Client: The target is bacterial peptide deformylase: MIMEIRKIGDPILKIKAKKVEKIDEKVKNLVRDMIETMKFSNGVGLAAPQVGESLRIIVVDYEENPIAFINPEILEMDGEVLDYEGCLSVPGVEVPIKRAERIIFKAQDLQGRTKRYKAKGLLARVIQHEVDHLEGILILDRAVEESTLAEEK

The starting minibinder is: QFARYRGIREVSPDEALFIVEEPDGRLRRLRIDFDPEDFEESVRRVLRQLMRHPEESRELLRAFFREMRRLARERGLRFDRRDYFGLEVEQ

Predicted complex (target, then binder):
Amino acid sequence: MIMEIRKIGDPILKIKAKKVEKIDEKVKNLVRDMIETMKFSNGVGLAAPQVGESLRIIVVDYEENPIAFINPEILEMDGEVLDYEGCLSVPGVEVPIKRAERIIFKAQDLQGRTKRYKAKGLLARVIQHEVDHLEGILILDRAVEESTLAEEK
Amino acid sequence: QFARYRGIREVSPDEALFIVEEPDGRLRRLRIDFDPEDFEESVRRVLRQLMRHPEESRELLRAFFREMRRLARERGLRFDRRDYFGLEVEQ
């Protein structure tokens, strides 16, 4: 099912999402609907608060099959890259944001198994962006002074 | 409602243009340089442009990685999308 993307001004985007205590059929159905919604929106990432569910769940588009991360937690950050980001929940806005170039994080898969992951480059940026949604943080909250970044072309 | 991939145009052996149509119909031409000393930086520059709207860039990202794999291979250049968009399970 395609879910509605919640927009800036909706209180759900500003609250800290709840830990998933049990990965049951409700959670698995939500993940399926989030993946469908992400693909419909042409996105490479989506967080559950963006579809009206205050749960610590993100999905990312990766290779042939999207991946769900349940209760993701960033453990280490390395490097720094300043680049522009937009967000489906903040339409018409692009802001410059510093993100770690590489991260180590842990998360549960849909079978409830906890794994450690390394992500780098643009995928690391996507995951940090989606985890921010779980903390109630929007791109406007992280924007840096644009005067320090030259516009390309 | 999204920027769309419209093709890649090889201008010379060392240059191609990745063509994006914005929702308003305007075309953007993003230059890739296949000179070995410049290739990686030009790939990074194009990816930065494509990922400005990561929640609306799935088609562009997938098209870009597909074309870079093909064009780099044809030119004997190394291209691995995991250097730019990589995930691995830590042991």
């Amino acid at each position: 099912m395609i879910m509605e993307i919640r927009k800036i001004g909706d209180p759900i985007l500003k609250i800290k999402a709840k830990k998933v205590e049990k990965i049951d059929e409700k959670v698995k159905n939500l993940v399926r609907d989030m993946i469908e919604t992400m693909k419909f929106s042409n996105g490479v990432g989506l967080a559950a608060p963006q579809v009206g569910e205050s749960l610590r769940i993100i999905v990312v588009d990766y290779e042939e099959n999207p991946i769900a991360f349940i209760n993701p937690e960033i453990l280490e950050m390395d490097g720094e890259v300043l680049d522009y980001e937009g967000c489906l929940s903040v339409p018409g806005v692009e802001v410059p944001i510093k993100r770690a170039e590489r991260i180590i994080f842990k998360a549960q898969d849909l079978q409830g198994r906890t794994k450690r992951y390394k992500a780098k480059g643009l995928l690391a940026r996507v995951i940090q962006h989606e985890v921010d949604h779980l903390e109630g943080i929007l791109i406007l909250d992280r924007a840096v002074e644009e005067s320090t970044l030259a516009e390309e072309k | 409602q999204f920027a769309r991939y419209r093709g890649i145009r090889e201008v010379s052996p060392d240059e191609a243009l990745f063509i994006v149509e914005e929702p308003d119909g305007r075309l953007r031409r993003l230059r890739i340089d296949f000179d070995p000393e410049d290739f990686e930086e030009s790939v990074r520059r194009v990816l930065r442009q494509l990922m400005r709207h990561p929640e609306e860039s799935r088609e562009l990202l997938r098209a870009f990685f597909r074309e870079m794999r093909r064009l780099a291979r044809e030119r004997g250049l190394r291209f691995d999308r995991r250097d730019y968009f990589g995930l691995e399970v830590e042991q």

Consultant: All structures and effects on binding here are computed predictions, not laboratory measurements.

Client: What happens if the binder takes Met51 to Trp, Glu59 to Asn and Val89 to Glu?

Consultant: The modelled interface improves, and this variant becomes the template. In the first helix, Met51 touched only target Leu122. The larger Trp also reaches target Val44, Arg125 and Val126, and hydrogen-bonds to the target's Tyr84 backbone. Asn59 adds a hydrogen bond to target Asn42, and Glu89 adds contact with target Lys115. Any of these may help offset a lost salt bridge from binder Arg48 to target Asp83.

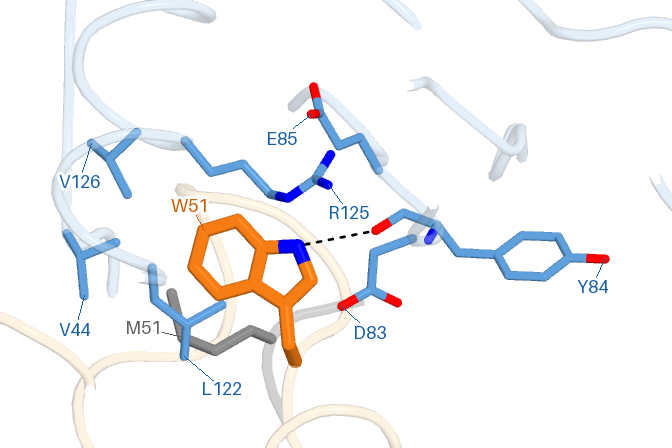
Met51 to Trp near target Val44, Leu122, Arg125 and Val126, with the old side chain gray, the new one orange and target residues blue. In every panel, a dashed line is a polar contact in that particular model; only those that persist from model to model count as bonds in the text.

Client: What about Glu55 to Gln, Glu88 to Asp and Glu89 to Tyr?

Consultant: This is expected to reduce affinity. In the binder's loop, Gln55 replaces a likely repulsion from target Glu130 with a hydrogen bond, though it loses contact with target Cys87. On the binder's strand, Asp88 and Tyr89 keep their predecessors' partners. The contacts leave the decline unexplained.

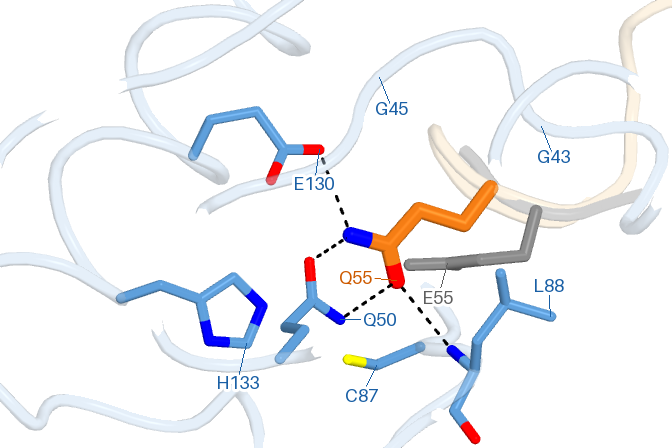
Glu55 to Gln near target Gln50, Leu88 and Glu130.

Client: And Glu88 to Ala with Glu90 to Tyr?

Consultant: The modelled interface deteriorates sharply. Ala88 keeps the backbone hydrogen bond to target Lys118. Tyr90 lies against target Ile104, Arg116 and Tyr117, but gives up Glu90's salt bridges to target Arg116 and Lys118. That basic patch probably prefers an acid.

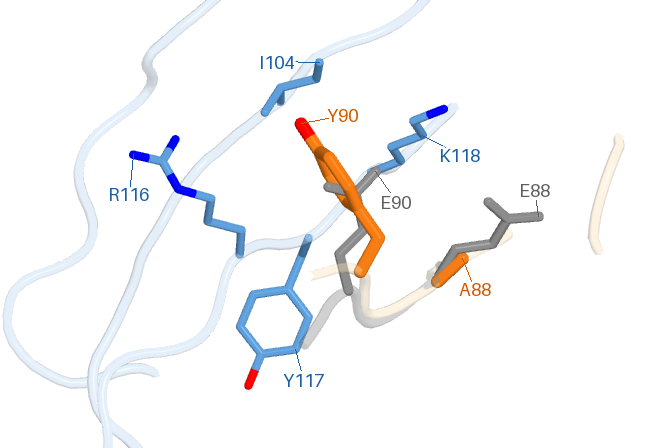
Glu88 to Ala and Glu90 to Tyr beside target Arg116 and Lys118.

Client: How do Phe2 to Arg, Trp51 to Phe and His53 to Leu fare?

Consultant: They are inferior by the score. Phe51 reaches the same patch as Trp but has no ring NH to bond with the target's Tyr84 backbone. Arg2 trades packing against target Ser41 and Asn42 for a hydrogen bond to the target's Phe40 backbone, and Leu53 loses contact with target Gly86. Each loss could matter.

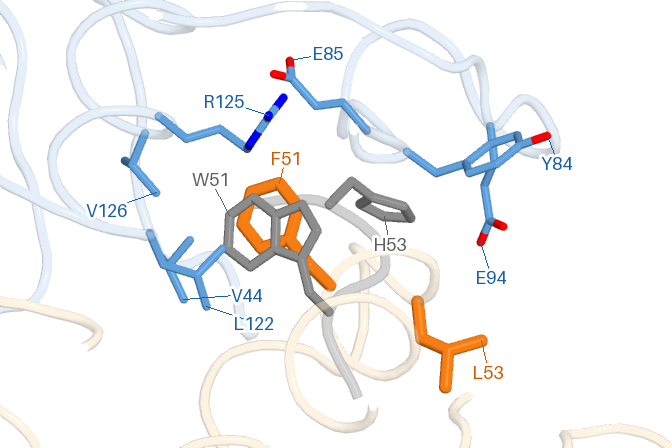
Trp51 to Phe and His53 to Leu near target Tyr84, Glu94 and Leu122.

Client: What of Glu55 to Asp, Phe85 to Ile and Glu90 to Arg?

Consultant: These are expected to reduce affinity greatly. Phe85, on the strand, lay against target Tyr62, Leu122 and Leu123, whereas the smaller Ile reaches only Leu122. Arg90 puts a positive charge where Glu paired with target Arg116 and Lys118. The shorter Asp55 loses its hold on target Gln50, Cys87 and Leu88.

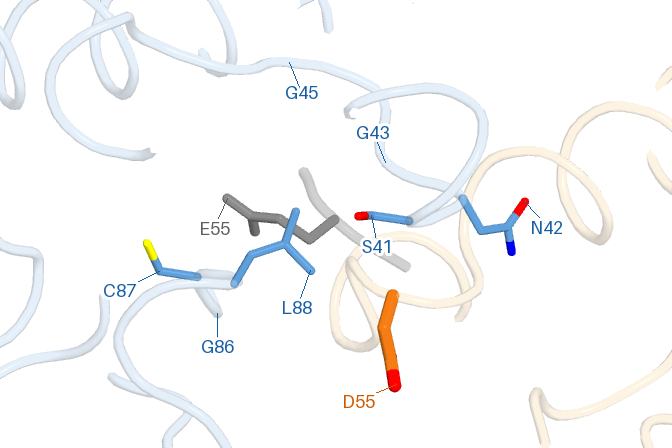
Glu55 to Asp near target Asn42, Cys87 and Leu88.

Client: Suppose we take Phe2 to Asn, Arg48 to Lys and Phe85 to Val?

Consultant: The variant is far inferior by the score, and its position on the target is too uncertain to read contacts from. Arg48 had touched target Asp83, and both phenylalanines had packed against the target. Val85 may be too small to span target Tyr62, Leu122 and Leu123.

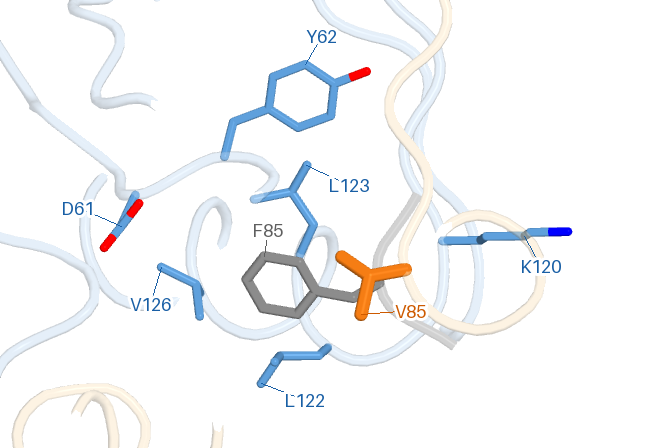
Phe85 to Val near target Tyr62, Leu122 and Leu123.

Client: And Arg52 to Asn, Arg82 to Tyr and Glu88 to Tyr?

Consultant: The modelled interface deteriorates badly, with no reliable placement of the binder. Arg82 only grazed the target, and Glu88 bonded through its backbone. Arg52 formed a salt bridge with target Glu94 that a neutral Asn cannot supply, which is one possible cause.

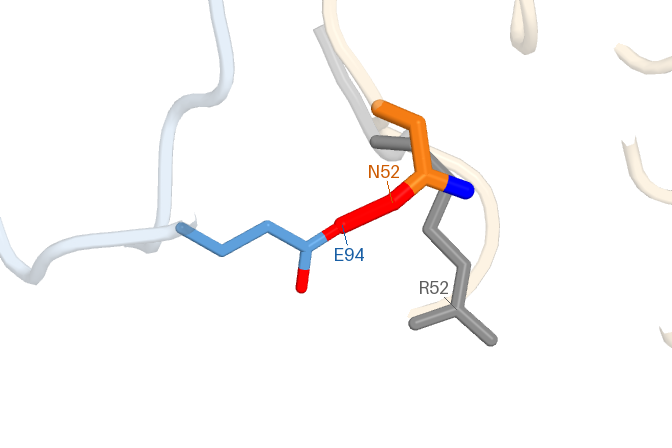
Arg52 to Asn beside target Glu94.

Client: What does Phe2 to Arg do alongside Glu55 to Gly?

Consultant: The pair is expected to reduce affinity substantially. Arg2 again swaps packing on target Ser41 and Asn42 for a bond to the target's Phe40 backbone. Gly55, lacking a side chain, loses target Gln50, Cys87 and Leu88, and instead makes a backbone hydrogen bond to Asn42.

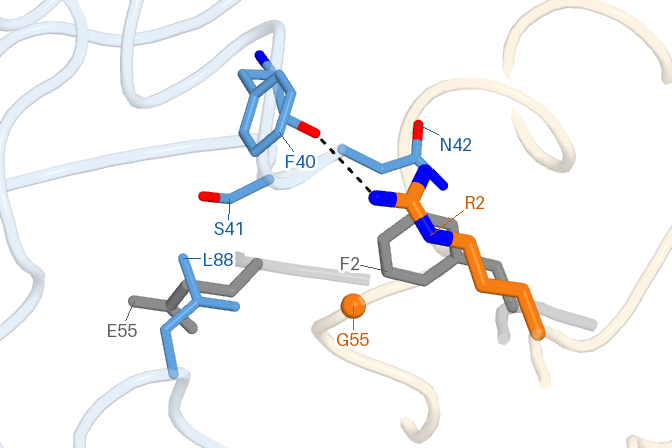
Phe2 to Arg and Glu55 to Gly near target Phe40, Asn42 and Leu88, with the old binder laid onto the new pose.

Client: And Glu55 to Gly with Asn59 to Asp and Asp83 to Glu?

Consultant: Predicted affinity is about unchanged, so the template stays. Gly55 only brushes the target, Asp59 loses one hydrogen bond to target Asn42, and Glu83 preserves the salt bridge to target Lys120. Glu55 therefore looks dispensable, perhaps because repulsion from target Glu130 offsets its bonds. That casts suspicion on Arg2 in the previous variant.

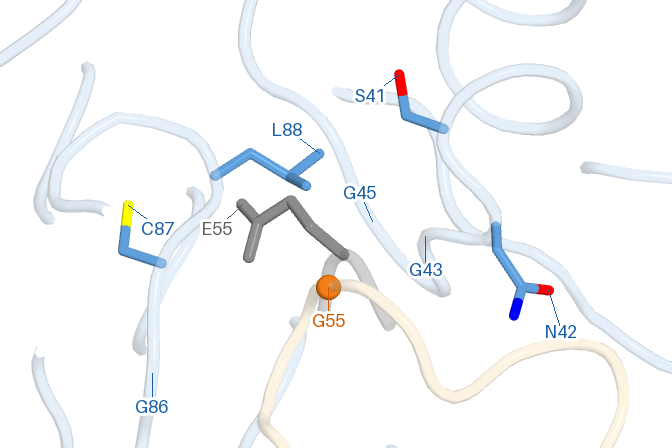
Glu55 to Gly near target Asn42, Gly43 and Leu88.

Client: What comes of Glu55 to Pro, Glu56 to Gln and Phe85 to Tyr?

Consultant: They are expected to enhance affinity, and all three enter the template. Pro55 rests against target Gly86, Cys87 and Leu88, removes the charge near Glu130, and takes over binder Pro54's backbone bond to target Val44. Gln56 adds a hydrogen bond to the target's Ser41 backbone and contact with its Leu88. Tyr85 keeps the aromatic packing and adds a bond to the target's Asp61 backbone. Their separate contributions are unknown.

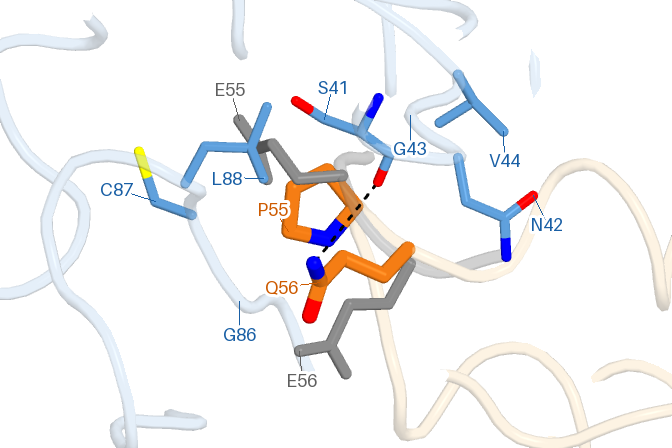
Glu55 to Pro and Glu56 to Gln near target Ser41, Val44, Cys87 and Leu88.

Client: How about Leu47 to Tyr, Ser57 to Gly and Glu88 to Ile?

Consultant: By the score, this is much inferior. Tyr47 still touches target Leu122, while Gly57 loses the backbone bond to target Asn42. Ile88 enters the pocket of target Tyr62, Phe69, Tyr117 and Leu123, where binder Leu87 sat, and Leu87 now pairs with target Lys120. The strand seems to slip by one residue, perhaps drawn by the new hydrophobic side chain. Binder Trp51 also loses its hydrogen bond.

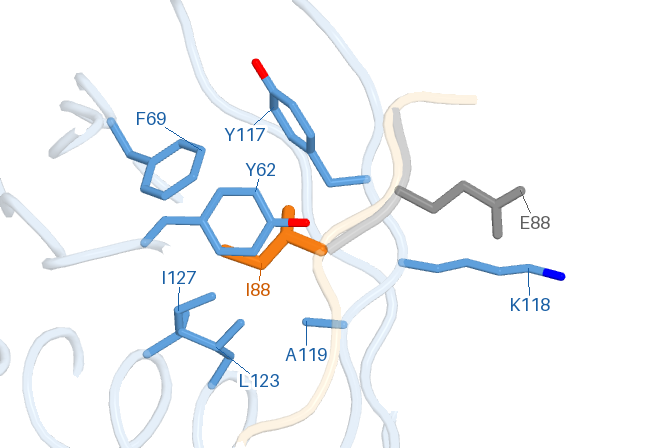
Glu88 to Ile among target Tyr62, Phe69, Tyr117 and Leu123.

Client: And Phe2 to Trp, Gln56 to Tyr and Glu88 to Pro?

Consultant: The modelled interface deteriorates severely, and no dependable arrangement emerges. Proline lacks the backbone NH used in strand pairing, so it may break Glu88's link to target Lys118. The bulkier Trp2 and Tyr56 could also crowd target Ser41 and Asn42.

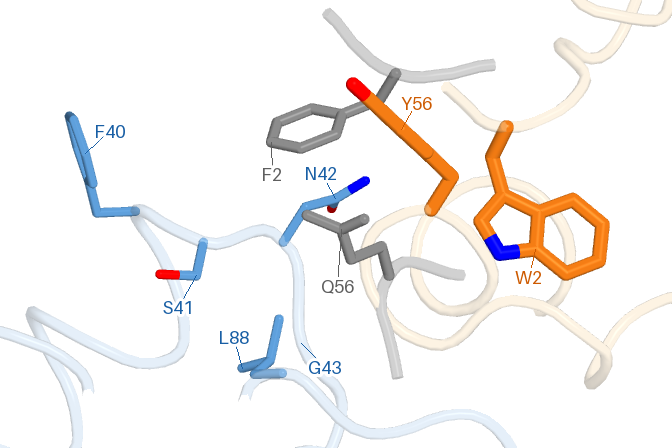
Phe2 to Trp and Gln56 to Tyr near target Ser41, Asn42 and Leu88.

Client: What about Arg52 to His with Tyr85 to Arg?

Consultant: These are expected to reduce affinity markedly, and the binder's placement is uncertain. His52 is shorter than the Arg that lay against target Tyr84. Arg85 replaces a ring that fitted target Tyr62, Leu122 and Leu123 with a charged group, probably a poor match for that nonpolar surface.

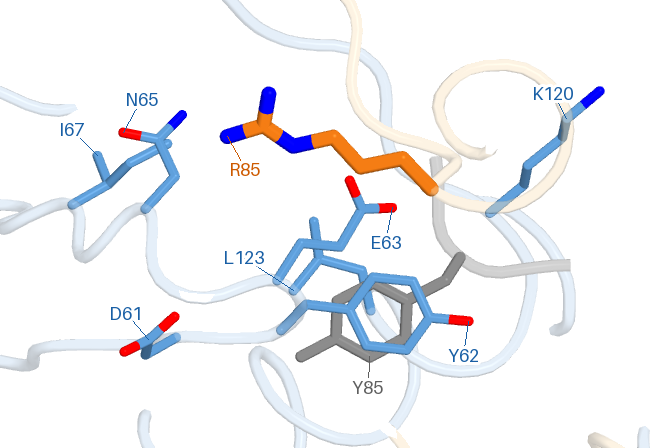
Tyr85 to Arg near target Asp61, Tyr62 and Leu123.

Client: And Trp51 to Asp, Tyr85 to Trp and Leu87 to Val?

Consultant: This variant is far inferior by the score, with no trustworthy complex. Three hydrophobic anchors change together. Asp51 cannot cover target Val44, Leu122 and Val126 as Trp did, Trp85 may be too bulky, and Val87 may underfill the pocket at target Phe69 and Tyr117.

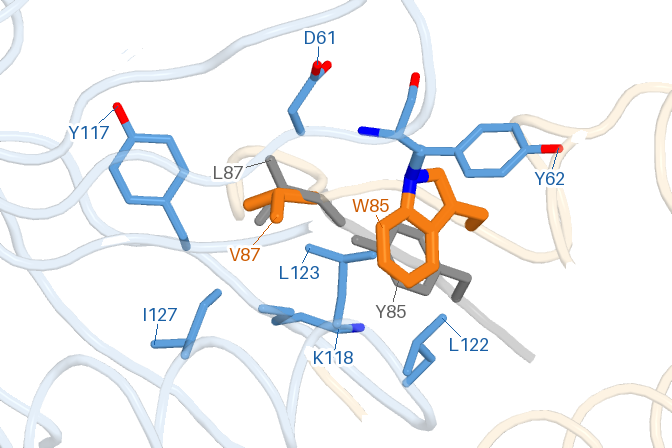
Tyr85 to Trp and Leu87 to Val near target Tyr62, Tyr117 and Leu123.

Client: What follows from Pro54 to Ser and Ser57 to Val?

Consultant: The modelled interface improves, making this the template. Ser54 only skims target Glu85, which Pro54 rested against, and Val57, in the second helix, keeps the backbone bond to target Asn42. The contacts do not account for the gain, which might come from the binder's local shape.

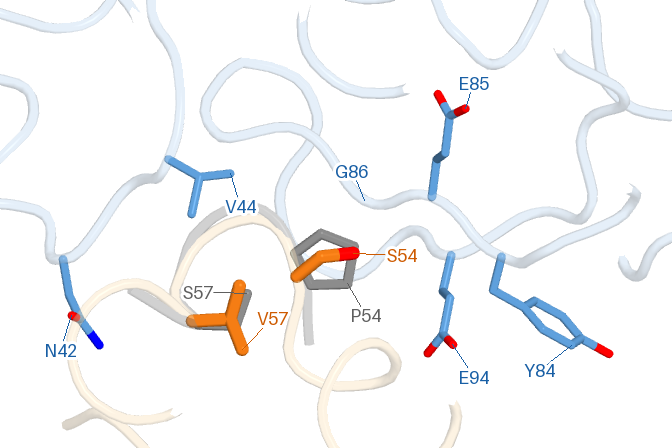
Pro54 to Ser and Ser57 to Val near target Asn42 and Glu85.

Client: And Asn59 to Phe, Tyr84 to Ile and Glu89 to Trp?

Consultant: They are expected to reduce affinity steeply, and the binder finds no convincing position. Phe59 cannot make Asn's side-chain hydrogen bond to target Asn42, and Trp89 cannot make Glu's salt bridge to target Lys115. Binder Tyr84 bonded to target Leu122 through its backbone, so Ile's effect is harder to judge.

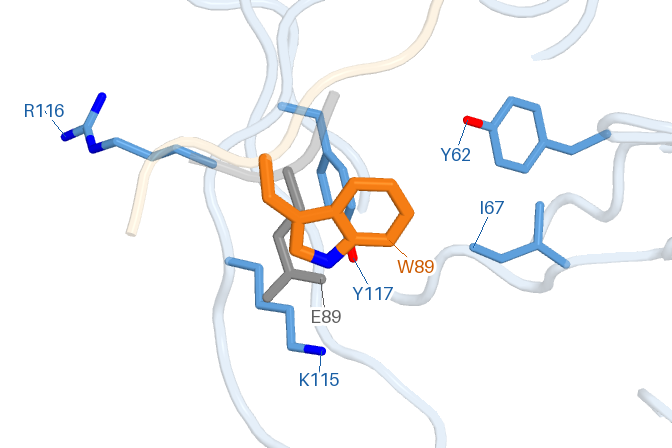
Glu89 to Trp near target Lys115 and Tyr117.

Client: Which design is best overall?

Consultant: The template with Ser54 and Val57, which also carries Trp51, Pro55, Gln56, Asn59, Tyr85 and Glu89. It is far superior to the start by the score, and its interface is predicted with confidence: QFARYRGIREVSPDEALFIVEEPDGRLRRLRIDFDPEDFEESVRRVLRQLWRHSPQVRNLLRAFFREMRRLARERGLRFDRRDYYGLEEEQ

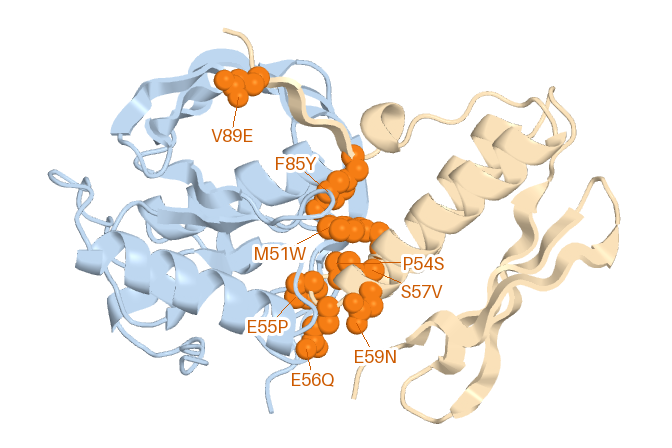
The final complex, with the target pale blue, the binder pale orange and side chains that differ from the start as orange spheres.

Client: What does this target want from a binder?

Consultant: The predictions favor a binder strand paired with target Arg116, Lys118 and Lys120, and anchored by hydrophobic side chains: Tyr85 against target Tyr62, Leu122 and Leu123, and Leu87 in the pocket at target Phe69 and Tyr117. From the first helix, Trp51 covers target Val44, Leu122 and Val126.

Around that core they favor matched charges, with binder Glu89 and Glu90 facing target Lys115, Arg116 and Lys118, binder Arg52 facing target Glu94, and binder Arg58 and Arg62 facing target Asp61. The neutral binder residues Pro55, Gln56 and Asn59 suit the target loops around Asn42 and Leu88.

They argue against small or charged residues at binder position 85, losing the acid at 90, and replacing Phe2, Arg52 or Glu88, especially with a residue at 88 that could shift or break the strand pairing. Since the mutations always come in groups, each single-position preference remains an inference.